User: The target is an ABM domain-containing protein from Gelatoporiaceae.

Target sequence: MSLIIEVARIPSSEAYRKDPSIINPALEILAKAKGVQGVFTGIQVEDKTTLYLVVVWESLDAHKAAIENADASSKFREIITQAGSGAPLIYRIPFKPNPIPQLHAPITEFAFFTLLEGKQPEDIRAILAPMVVGQVTIPDGTHGASFGQTVEREDVFCFLIGWDTVEIHEKGKAENEKLKEFISRLADVVHREPRHVPLTEFKL

Starting antibody Fv, numbered sequentially along each chain: VH: EVKLLESGPGLVAPSESLSITCTISGFSLTDNDVSWIRQPPGKGLEWLGVIYGNGNTAFNSLFKSRLSITRDNSKSQVFLEMDSLQTDDTAMYYCAKVVFFIALKYWGQGTSVTVSS VL: EIVMTQSPKFMSTSIGDRVNITCKATQNVGNVVTWYQQKPGQSPQALIFLTTLRLTGVPARFTGSGSGTDFTLTINNVKSEDLADYFCLQLSFRSLTFGSGTKLEIK

Predicted starting complex, target first:
């Protein structure tokens, strides 16, 4: 059974940033939905405004069925729109290997990679696959990595890394020659959009 | 099974008012949003407005001054009212159930309204 | 206010062809975009929601892509029953905006 991670990036409202609990009834609706195995939220560190709503679905089919047949959609919409000030950007990603450890990390990095013109999905897989299988040294203080191609765009991948802190990540980039080489190889193939989010799991 | 059915007057004189009823079954009006859409003959779709589950409404700014959307939850009915009709208001009028992130999944069959003297 | 502009306005194609219909938004709408098919004399029917996800019962030859301001509906291996008008739709919290429409004719 292949998990699908739904990552919704939402420009957050001032009301949400003042009191994140205003959307808890909507998170409860998600957590109770058939096929949902986890619900996470957090604010992006870089801009302190972008809300990440992350939903773990047991499969893409479960996600489609839940959305197609949603019954209490007005209540969910009413509540969740209080969190947003603009249009959400939503990706569905079948991460490999299992992304759950990264979602539970103190800091979750969502690095969106968009292929440069003339590059192919195989070019990015060749770089990312060794990283997730441990053939490339990742700094101490990580909680593993995973990646996947987005359902929405063949040219967009997400690389997911769990960190103990953002400081450990920045220090690793400055001091690790193999990590520097990895980043340099990525720059030849993709435009990188790394974002860091301290996720909290919503528990019923 | 979700169903929507529009019922309207068919023919309306210019400057008069239009009233269309959308009768629904298979879902609750207090849990769901209902939109009104029209389609002039041979032309595209125009969103008119919505009534939300909580009873609040929102309207297309082009029509806002002439539109009212109300409902009777006990009768499972939504009402569209439009004032000051002109011949270019001739269209097929639809109601549709909004499903979050799909927008308008379930549509009525439509009711034809002709504005003519 | 968001305007959704489709192109082409009209297309005449042959059975078996591949067709691309585009929809451009005047501002970033994320990727909450739905594509509709309206066959002659019928109500619109949703084909694809959230830019890429086919509704149950929609043939695999219909695919959707895009994000931000640019969205595409692709029909592969066009069939005679695909004769219809096609519309994109974006959802905002308080309003919906339909695209200008594309009429697809089959030779």
């Amino acid at each position: 059974m292949s998990l699908i991670i739904e990552v919704a990036r939402i420009p957050s409202s001032e009301a949400y940033r003042k009191d994140p609990s205003i959307i808890n009834p909507a998170l409860e609706i998600l957590a109770k939905a058939k096929g949902v195995q986890g619900v996470f939220t957090g604010i992006q560190v870089e801009d302190k405004t972008t809300l990440y709503l992350v939903v773990v679905w047991e499969s893409l089919d479960a996600h489609k069925a839940a959305i197609e047949n949603a019954d209490a959609s007005s209540k969910f919409r009413e509540i969740i729109t209080q969190a947003g000030s603009g249009a959400p950007l939503i990706y569905r990603i079948p991460f490999k290997p299992n992304p759950i450890p990264q979602l539970h990390a103190p800091i979750t990095e969502f690095a969106f990679f968009t292929l440069l013109e003339g590059k192919q999905p195989e070019d990015i897989r060749a770089i990312l696959a060794p990283m997730v299988v441990g053939q490339v040294t990742i700094p101490d203080g990580t909680h593993g990595a995973s990646f996947g191609q987005t359902v929405e765009r063949e040219d967009v991948f997400c690389f997911l890394i769990g960190w103990d802190t953002v400081e450990i990540h920045e220090k690793g980039k400055a001091e690790n020659e193999k990590l520097k080489e990895f980043i340099s190889r990525l720059a030849d193939v993709v435009h990188r959009e790394p974002r860091h989010v301290p996720l909290t799991e919503f528990k019923l | 099974e979700v169903k929507l059915l529009e019922s309207g007057p068919g023919l309306v004189a210019p400057s008069e008012s239009l009233s269309i009823t959308c009768t629904i079954s298979g879902f609750s009006l207090t849990d769901n949003d209902v939109s009104w859409i029209r389609q002039p003959p041979g032309k595209g779709l125009e969103w008119l407005g919505v009534i939300y589950g909580n009873g609040n409404t929102a309207f297309n700014s082009l029509f806002k001054s002439r539109l009212s959307i109300t409902r009777d939850n006990s009768k499972s009915q939504v009402f569209l009212e439009m004032d000051s009709l002109q011949t270019d208001d001739t269209a097929m009028y639809y109601c549709a159930k909004v499903v979050f992130f799909i927008a308008l999944k379930y549509w009525g069959q439509g009711t034809s309204v002709t504005v003519s003297s | 206010e968001i305007v959704m502009t489709q192109s082409p306005k009209f297309m005449s194609t042959s059975i078996g062809d591949r067709v691309n219909i585009t929809c451009k938004a005047t501002q970033n709408v994320g990727n909450v975009v739905t594509w509709y098919q309206q066959k002659p004399g019928q109500s619109p029917q949703a084909l694809i929601f959230l830019t890429t996800l086919r509704l149950t019962g929609v043939p695999a030859r219909f695919t959707g892509s895009g994000s931000g301001t640019d969205f595409t509906l692709t029909i592969n291996n066009v069939k005679s029953e695909d004769l219809a008008d096609y519309f994109c739709l974006q959802l905002s919290f308080r309003s919906l905006t339909f695209g200008s429409g594309t009429k697809l004719e089959i030779k």

Advisor: All structures and changes in binding discussed here come from computation, not from measurement.

User: The first step is heavy D33K with light G30D. What happens?

Advisor: Heavy D33, in CDR-H1, hydrogen-bonds to target S74 and forms a salt bridge with R77, while light G30, in CDR-L1, only grazes target A87, P88 and L89. The pair is predicted to be highly damaging, and the starting design stays. No reliable pose emerges. A lysine facing R77 would turn attraction into repulsion, though the light substitution may also contribute.

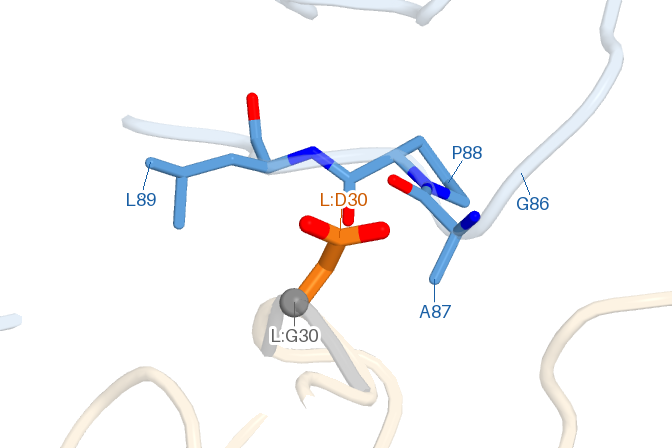
Light G30D overlaid on the earlier pose near target A87, P88 and L89, with the old side chain gray, the new one orange and the target's residues blue. Dashes in these pictures mark polar contacts in a single prediction; the text goes by what most predictions agree on, which may be fewer bonds.

User: What about heavy N32I/light G30F?

Advisor: Heavy N32 hydrogen-bonds to the backbone of target D71, and light G30 again sits beside the A87 loop. Predicted affinity is far lower, so both are dropped. The binding mode is uncertain. Isoleucine cannot make that side-chain hydrogen bond, and phenylalanine may crowd the loop, but their effects cannot be separated.

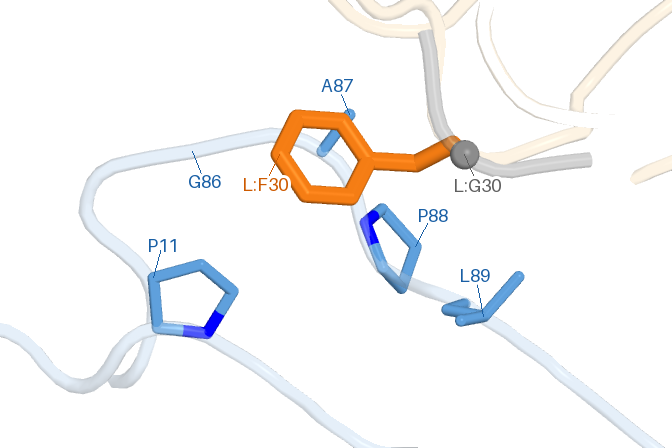
Light G30F overlaid on the earlier pose near target P11, A87, P88 and L89.

User: And heavy F100W/F101L, in CDR-H3?

Advisor: Heavy F100 rests on target S73 and F76, and heavy F101 on target I90. This variant is predicted to bind better and becomes the best design so far. W100 lies against target F76, R77 and I80, while L101 meets I67. The loop may fit this largely hydrophobic surface better, even though heavy N32 loses its bond to D71 and light L50 leaves R92. This step alone cannot say which substitution helps.

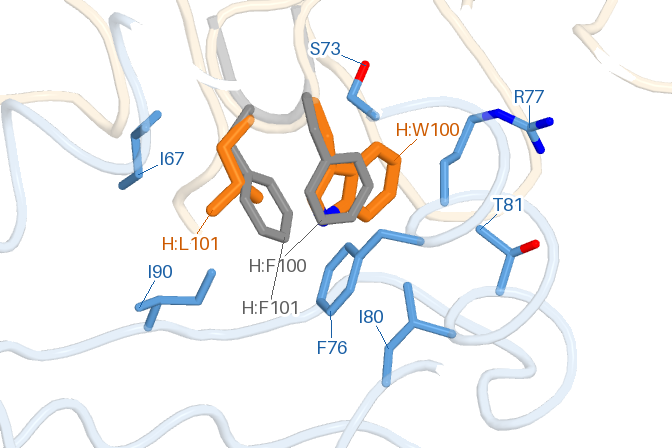
Heavy F100W/F101L with target I67, F76, R77, I80 and I90.

User: How does heavy G53A/light F93W compare with that?

Advisor: The backbone of heavy G53, in CDR-H2, hydrogen-bonds to target S74. Light F93, in CDR-L3, contacts target I10, T81, G84 and P88. Predicted affinity decreases, and neither is kept. A53 loses the hydrogen bond, W93 shifts toward S85 and G86, and heavy D31 loses its hold on target A72 and S74. Added bulk at either site may nudge the loops out of place.

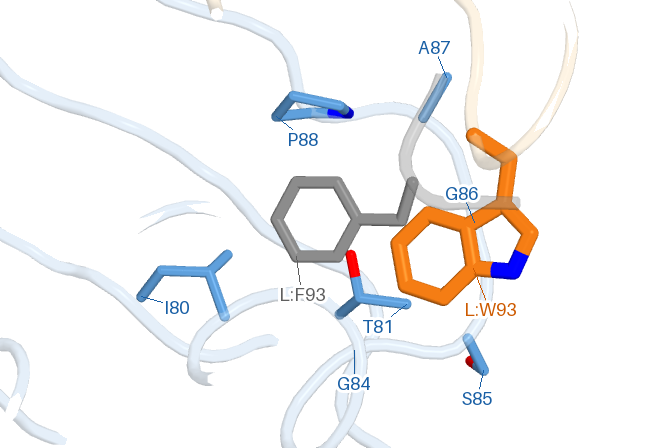
Light F93W with target T81, G84, S85, G86 and P88.

User: What if heavy W100F restores the original residue?

Advisor: Heavy W100 covers target F76, R77 and I80. The reversal is predicted to be advantageous and is carried forward. Phenylalanine reaches the same residues, and light S67 regains a hydrogen bond to target R153, so the smaller ring seems sufficient. Heavy F101L is now the only difference from the start, which credits the predicted gain to that leucine.

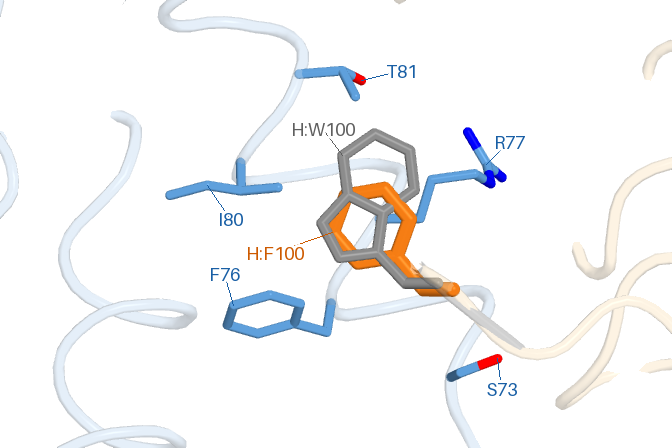
Heavy W100F with target F76, R77 and I80.

User: Next is heavy D33N/light L53G.

Advisor: Heavy D33 pairs with target R77 and S74, and light L53, in CDR-L2, nestles against target L60, K64 and R92. The combination is predicted to be strongly deleterious and is discarded. It has no dependable pose. Asparagine removes the charge and glycine removes the packing side chain, so either could be responsible.

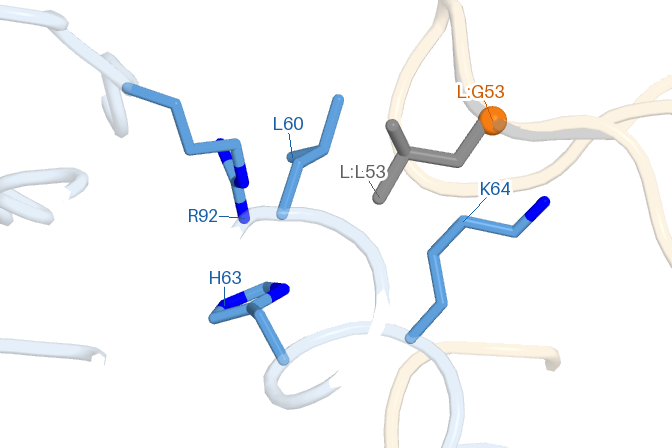
Light L53G overlaid on the earlier pose near target L60, K64 and R92.

User: What does heavy A103G/light V29I do?

Advisor: Heavy A103, in CDR-H3, has no consistent contact with the target, and light V29 just brushes target A87 and P88. Predicted affinity increases, making this the best design so far, with heavy F101L retained. G103 and I29 touch the target as little as their predecessors, so the contacts do not explain the gain. An effect on loop shape is possible, from either substitution.

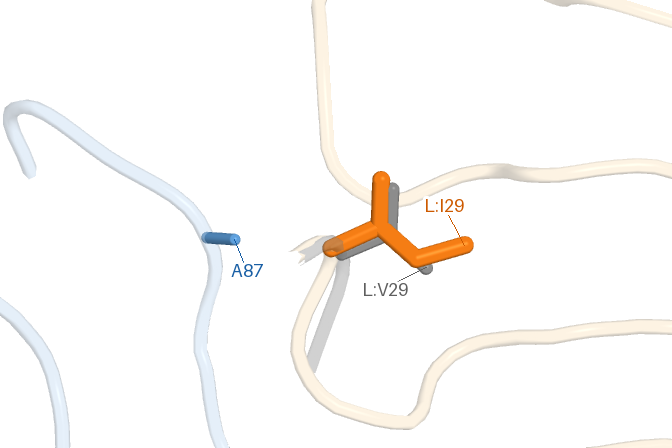
Light V29I beside target A87.

User: And light L53K/S92D?

Advisor: Light L53 sits against target L60, K64 and R92, and light S92 against target A87. This variant is predicted to bind much worse, so it is set aside. It cannot be placed on the target with confidence. Lysine would bring positive charge next to K64 and R92, and aspartate would put a charge against a nonpolar alanine. Either could be costly.

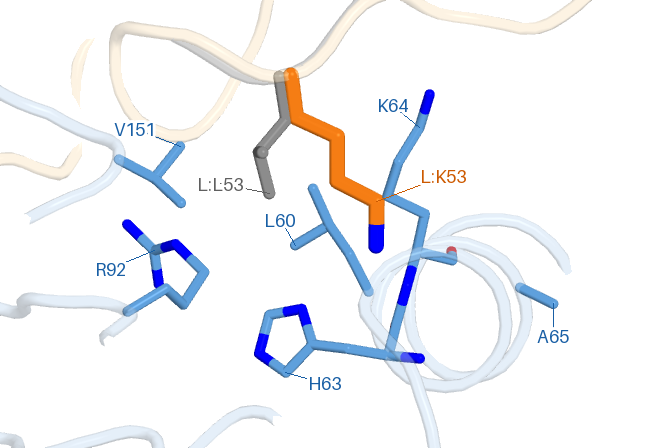
Light L53K overlaid on the earlier pose near target L60, K64 and R92.

User: How about light N28R/N31D?

Advisor: Light N28 skims target A87. Light N31 lies along target L89 and I90 and hydrogen-bonds to the backbones of P88 and I90. Predicted affinity falls sharply, and neither is adopted. R28 finds no stable partner, D31 merely grazes L89, and light S92 leaves A87. Aspartate lacks asparagine's side-chain hydrogen-bond donor, which plausibly matters against this strand, although R28 may share the blame.

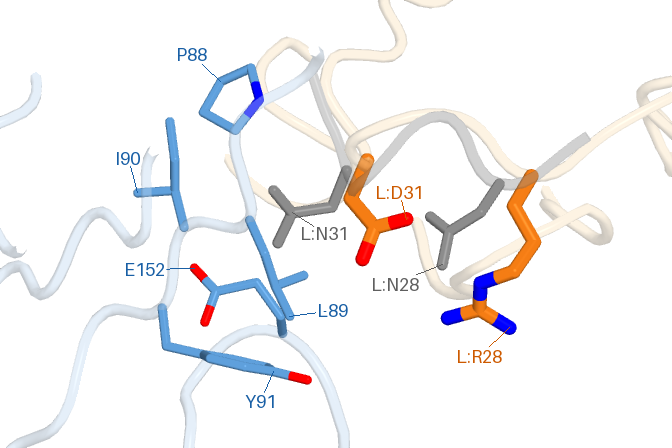
Light N28R/N31D with target P88, L89, I90 and Y91.

User: What about heavy G53Q alone?

Advisor: Heavy G53 bonds to target S74 through its backbone. The substitution is predicted to be deleterious, so glycine stays. Q53 packs against S74 and hydrogen-bonds to E78, and heavy K105 gains a salt bridge with target E68. However, the original backbone bond disappears, as do the contacts of heavy D31 with target A72, S73 and S74. The alanine variant showed similar losses, suggesting that a side chain here hinders close approach to the helix.

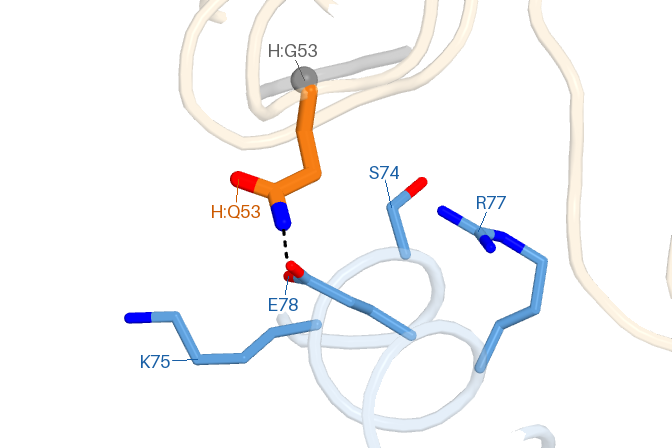
Heavy G53Q with target S74, R77 and E78.

User: And heavy D31T/D33N?

Advisor: Heavy D31 touches target A72 and makes backbone hydrogen bonds with S73 and S74, while heavy D33 engages S74 and R77. The pair is predicted to be very damaging and is not kept. T31 retains only the S74 bond. N33 still holds S74 but loses R77, as does heavy Y52, and heavy F100 and light F49 slip off target I80 and E68, respectively. The missing salt bridge is a likely cause, though it is not isolated.

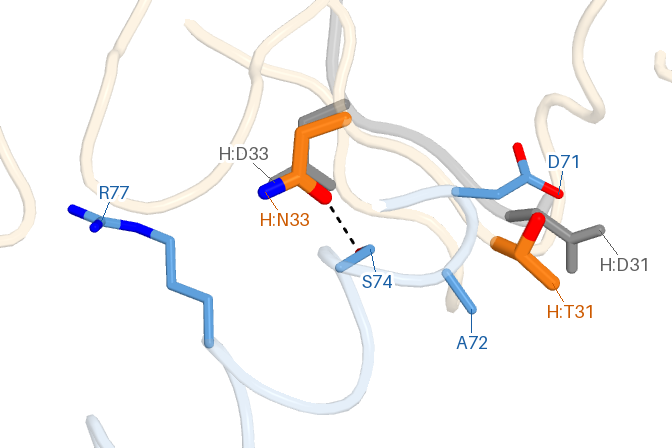
Heavy D31T/D33N with target A72, S74 and R77.

User: What happens with heavy Y52N?

Advisor: Heavy Y52, in CDR-H2, leans on target R77. Predicted affinity is lower, and tyrosine remains. N52 hydrogen-bonds to R77, but that apparently does not replace the broad surface an aromatic ring offers an arginine.

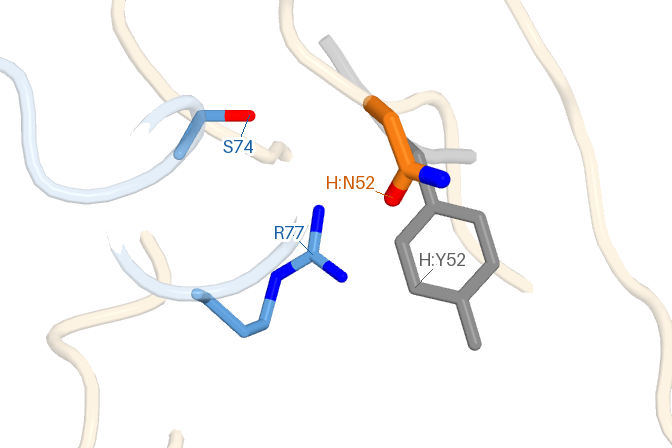
Heavy Y52N with target S74 and R77.

User: And heavy Y52N together with light F49L?

Advisor: Besides heavy Y52 on target R77, this changes light F49, a framework residue spanning target K64, I67 and E68. The variant is predicted to bind far worse than the best design so far and is dropped. L49 reaches only I67, N52 no longer bonds to R77, and light L50 and heavy D31 lose contacts too. The drop exceeds that for Y52N alone, suggesting that the light F49 ring matters as well.

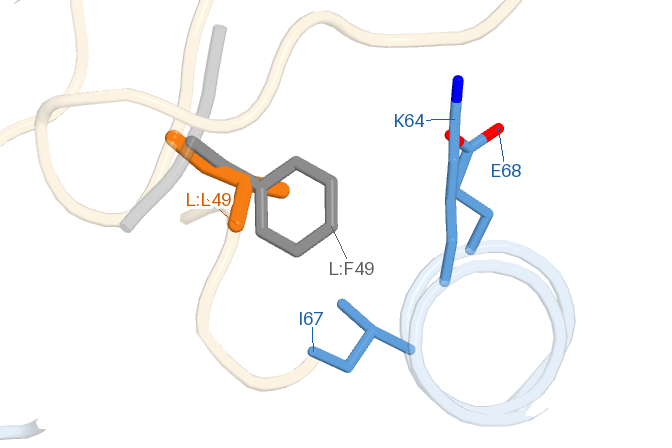
Light F49L with target K64, I67 and E68.

User: What about heavy D31S/N32F?

Advisor: Heavy D31 contacts target A72 and the backbones of S73 and S74, and heavy N32 now hydrogen-bonds to the backbone of A72. The pair is predicted to be neutral, so the best design so far is unchanged. S31 preserves the backbone bonds, which need no particular side chain, and F32 lies against target A70, D71 and S73. Heavy F100 and K105 gain polar contacts while light S92 leaves A87, so gains and losses may cancel.

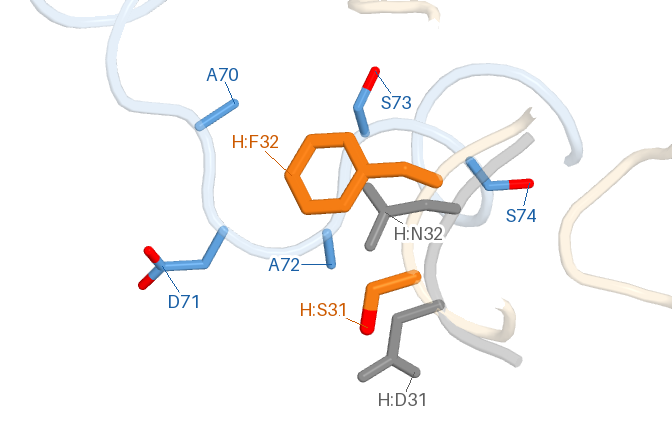
Heavy D31S/N32F with target A70, D71, A72, S73 and S74.

User: How does heavy F100L/I102K fare?

Advisor: Heavy F100 covers target F76, R77 and I80, and heavy I102 meets target I67 and E68. Predicted affinity decreases greatly, and both are rejected. No trustworthy pose is found. Leucine offers less surface than the ring, and lysine, despite nearby E68, could bury a charge against I67. Either might disrupt the hydrophobic contact.

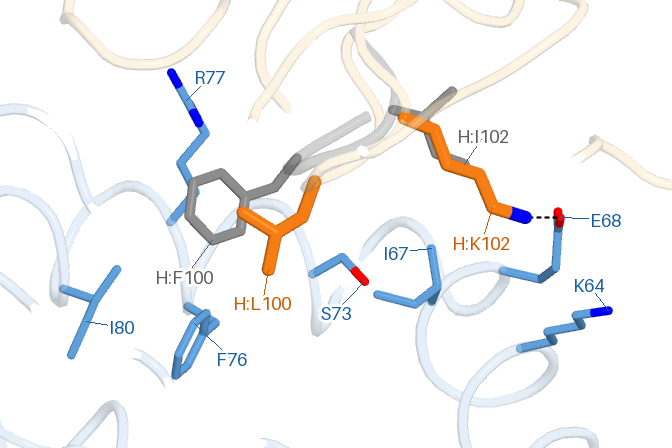
Heavy F100L/I102K with target I67, E68, F76, R77 and I80.

User: And heavy D33E/light G30L?

Advisor: Heavy D33 has its hydrogen bond to target S74 and salt bridge with R77, and light G30 lightly touches target A87 to L89. The pair is predicted to be severely deleterious and is not carried forward. E33 keeps the salt bridge but loses the S74 hydrogen bond, and heavy Y52 leaves R77. L30 packs against target L89, while light N31 loses that contact. Both larger side chains may displace their neighbors, so keeping the charge does not appear to be enough.

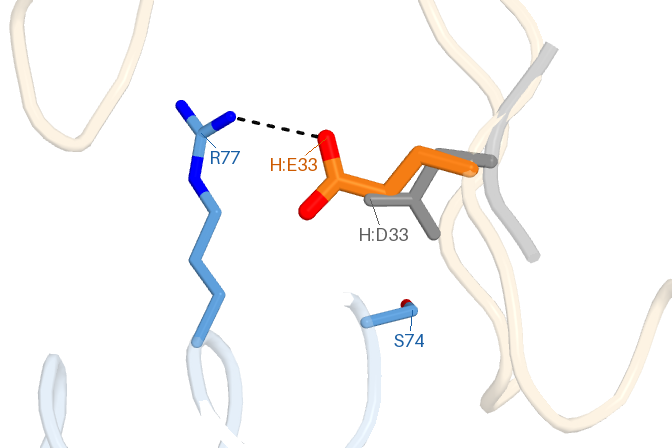
Heavy D33E with target S74 and R77.

User: Which design is best overall?

Advisor: The one carrying heavy F101L/A103G and light V29I. It is predicted to bind far better than the start, with a confidently modelled interface.

Its sequence is: VH: EVKLLESGPGLVAPSESLSITCTISGFSLTDNDVSWIRQPPGKGLEWLGVIYGNGNTAFNSLFKSRLSITRDNSKSQVFLEMDSLQTDDTAMYYCAKVVFLIGLKYWGQGTSVTVSS VL: EIVMTQSPKFMSTSIGDRVNITCKATQNIGNVVTWYQQKPGQSPQALIFLTTLRLTGVPARFTGSGSGTDFTLTINNVKSEDLADYFCLQLSFRSLTFGSGTKLEIK

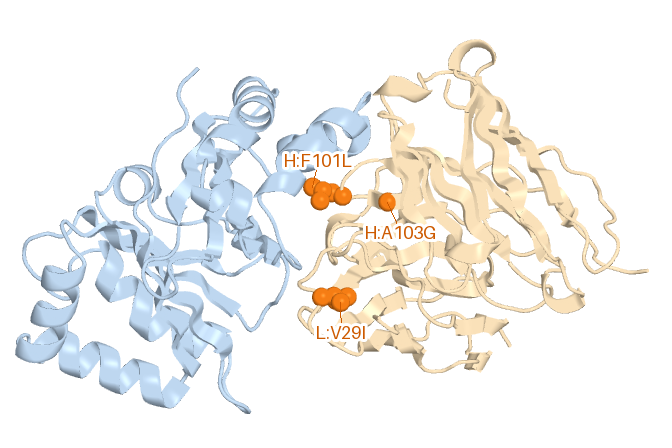
The whole final complex, with the target pale blue, the binder pale orange and the side chains that differ from the start as orange spheres.

User: What does this target want from a binder?

Advisor: At target S74 and R77, the predictions favor a short acidic side chain at heavy 33, an aromatic ring at heavy 52 and glycine at heavy 53. Heavy 31 and 32 appear more flexible, since serine and phenylalanine together are predicted to be tolerated.

Across target I67, F76 and I80, they favor hydrophobic packing, with phenylalanine over tryptophan at heavy 100, leucine over phenylalanine at heavy 101, and isoleucine retained at heavy 102. On the light chain, they favor F49 against target K64, I67 and E68, L53 against L60, K64 and R92, and a neutral amide at 31 for the backbone of I90. Heavy G103 and light I29 are favored as a pair, for unclear reasons.

The predictions argue against changing heavy D33, adding side chains at heavy 53 or light 30, giving up the aromatic contacts, and putting charge on light 31, light 53 or heavy 102. Many of these substitutions appear only in pairs, so the single-substitution evidence at heavy 52, 53, 100 and 101 is the firmest.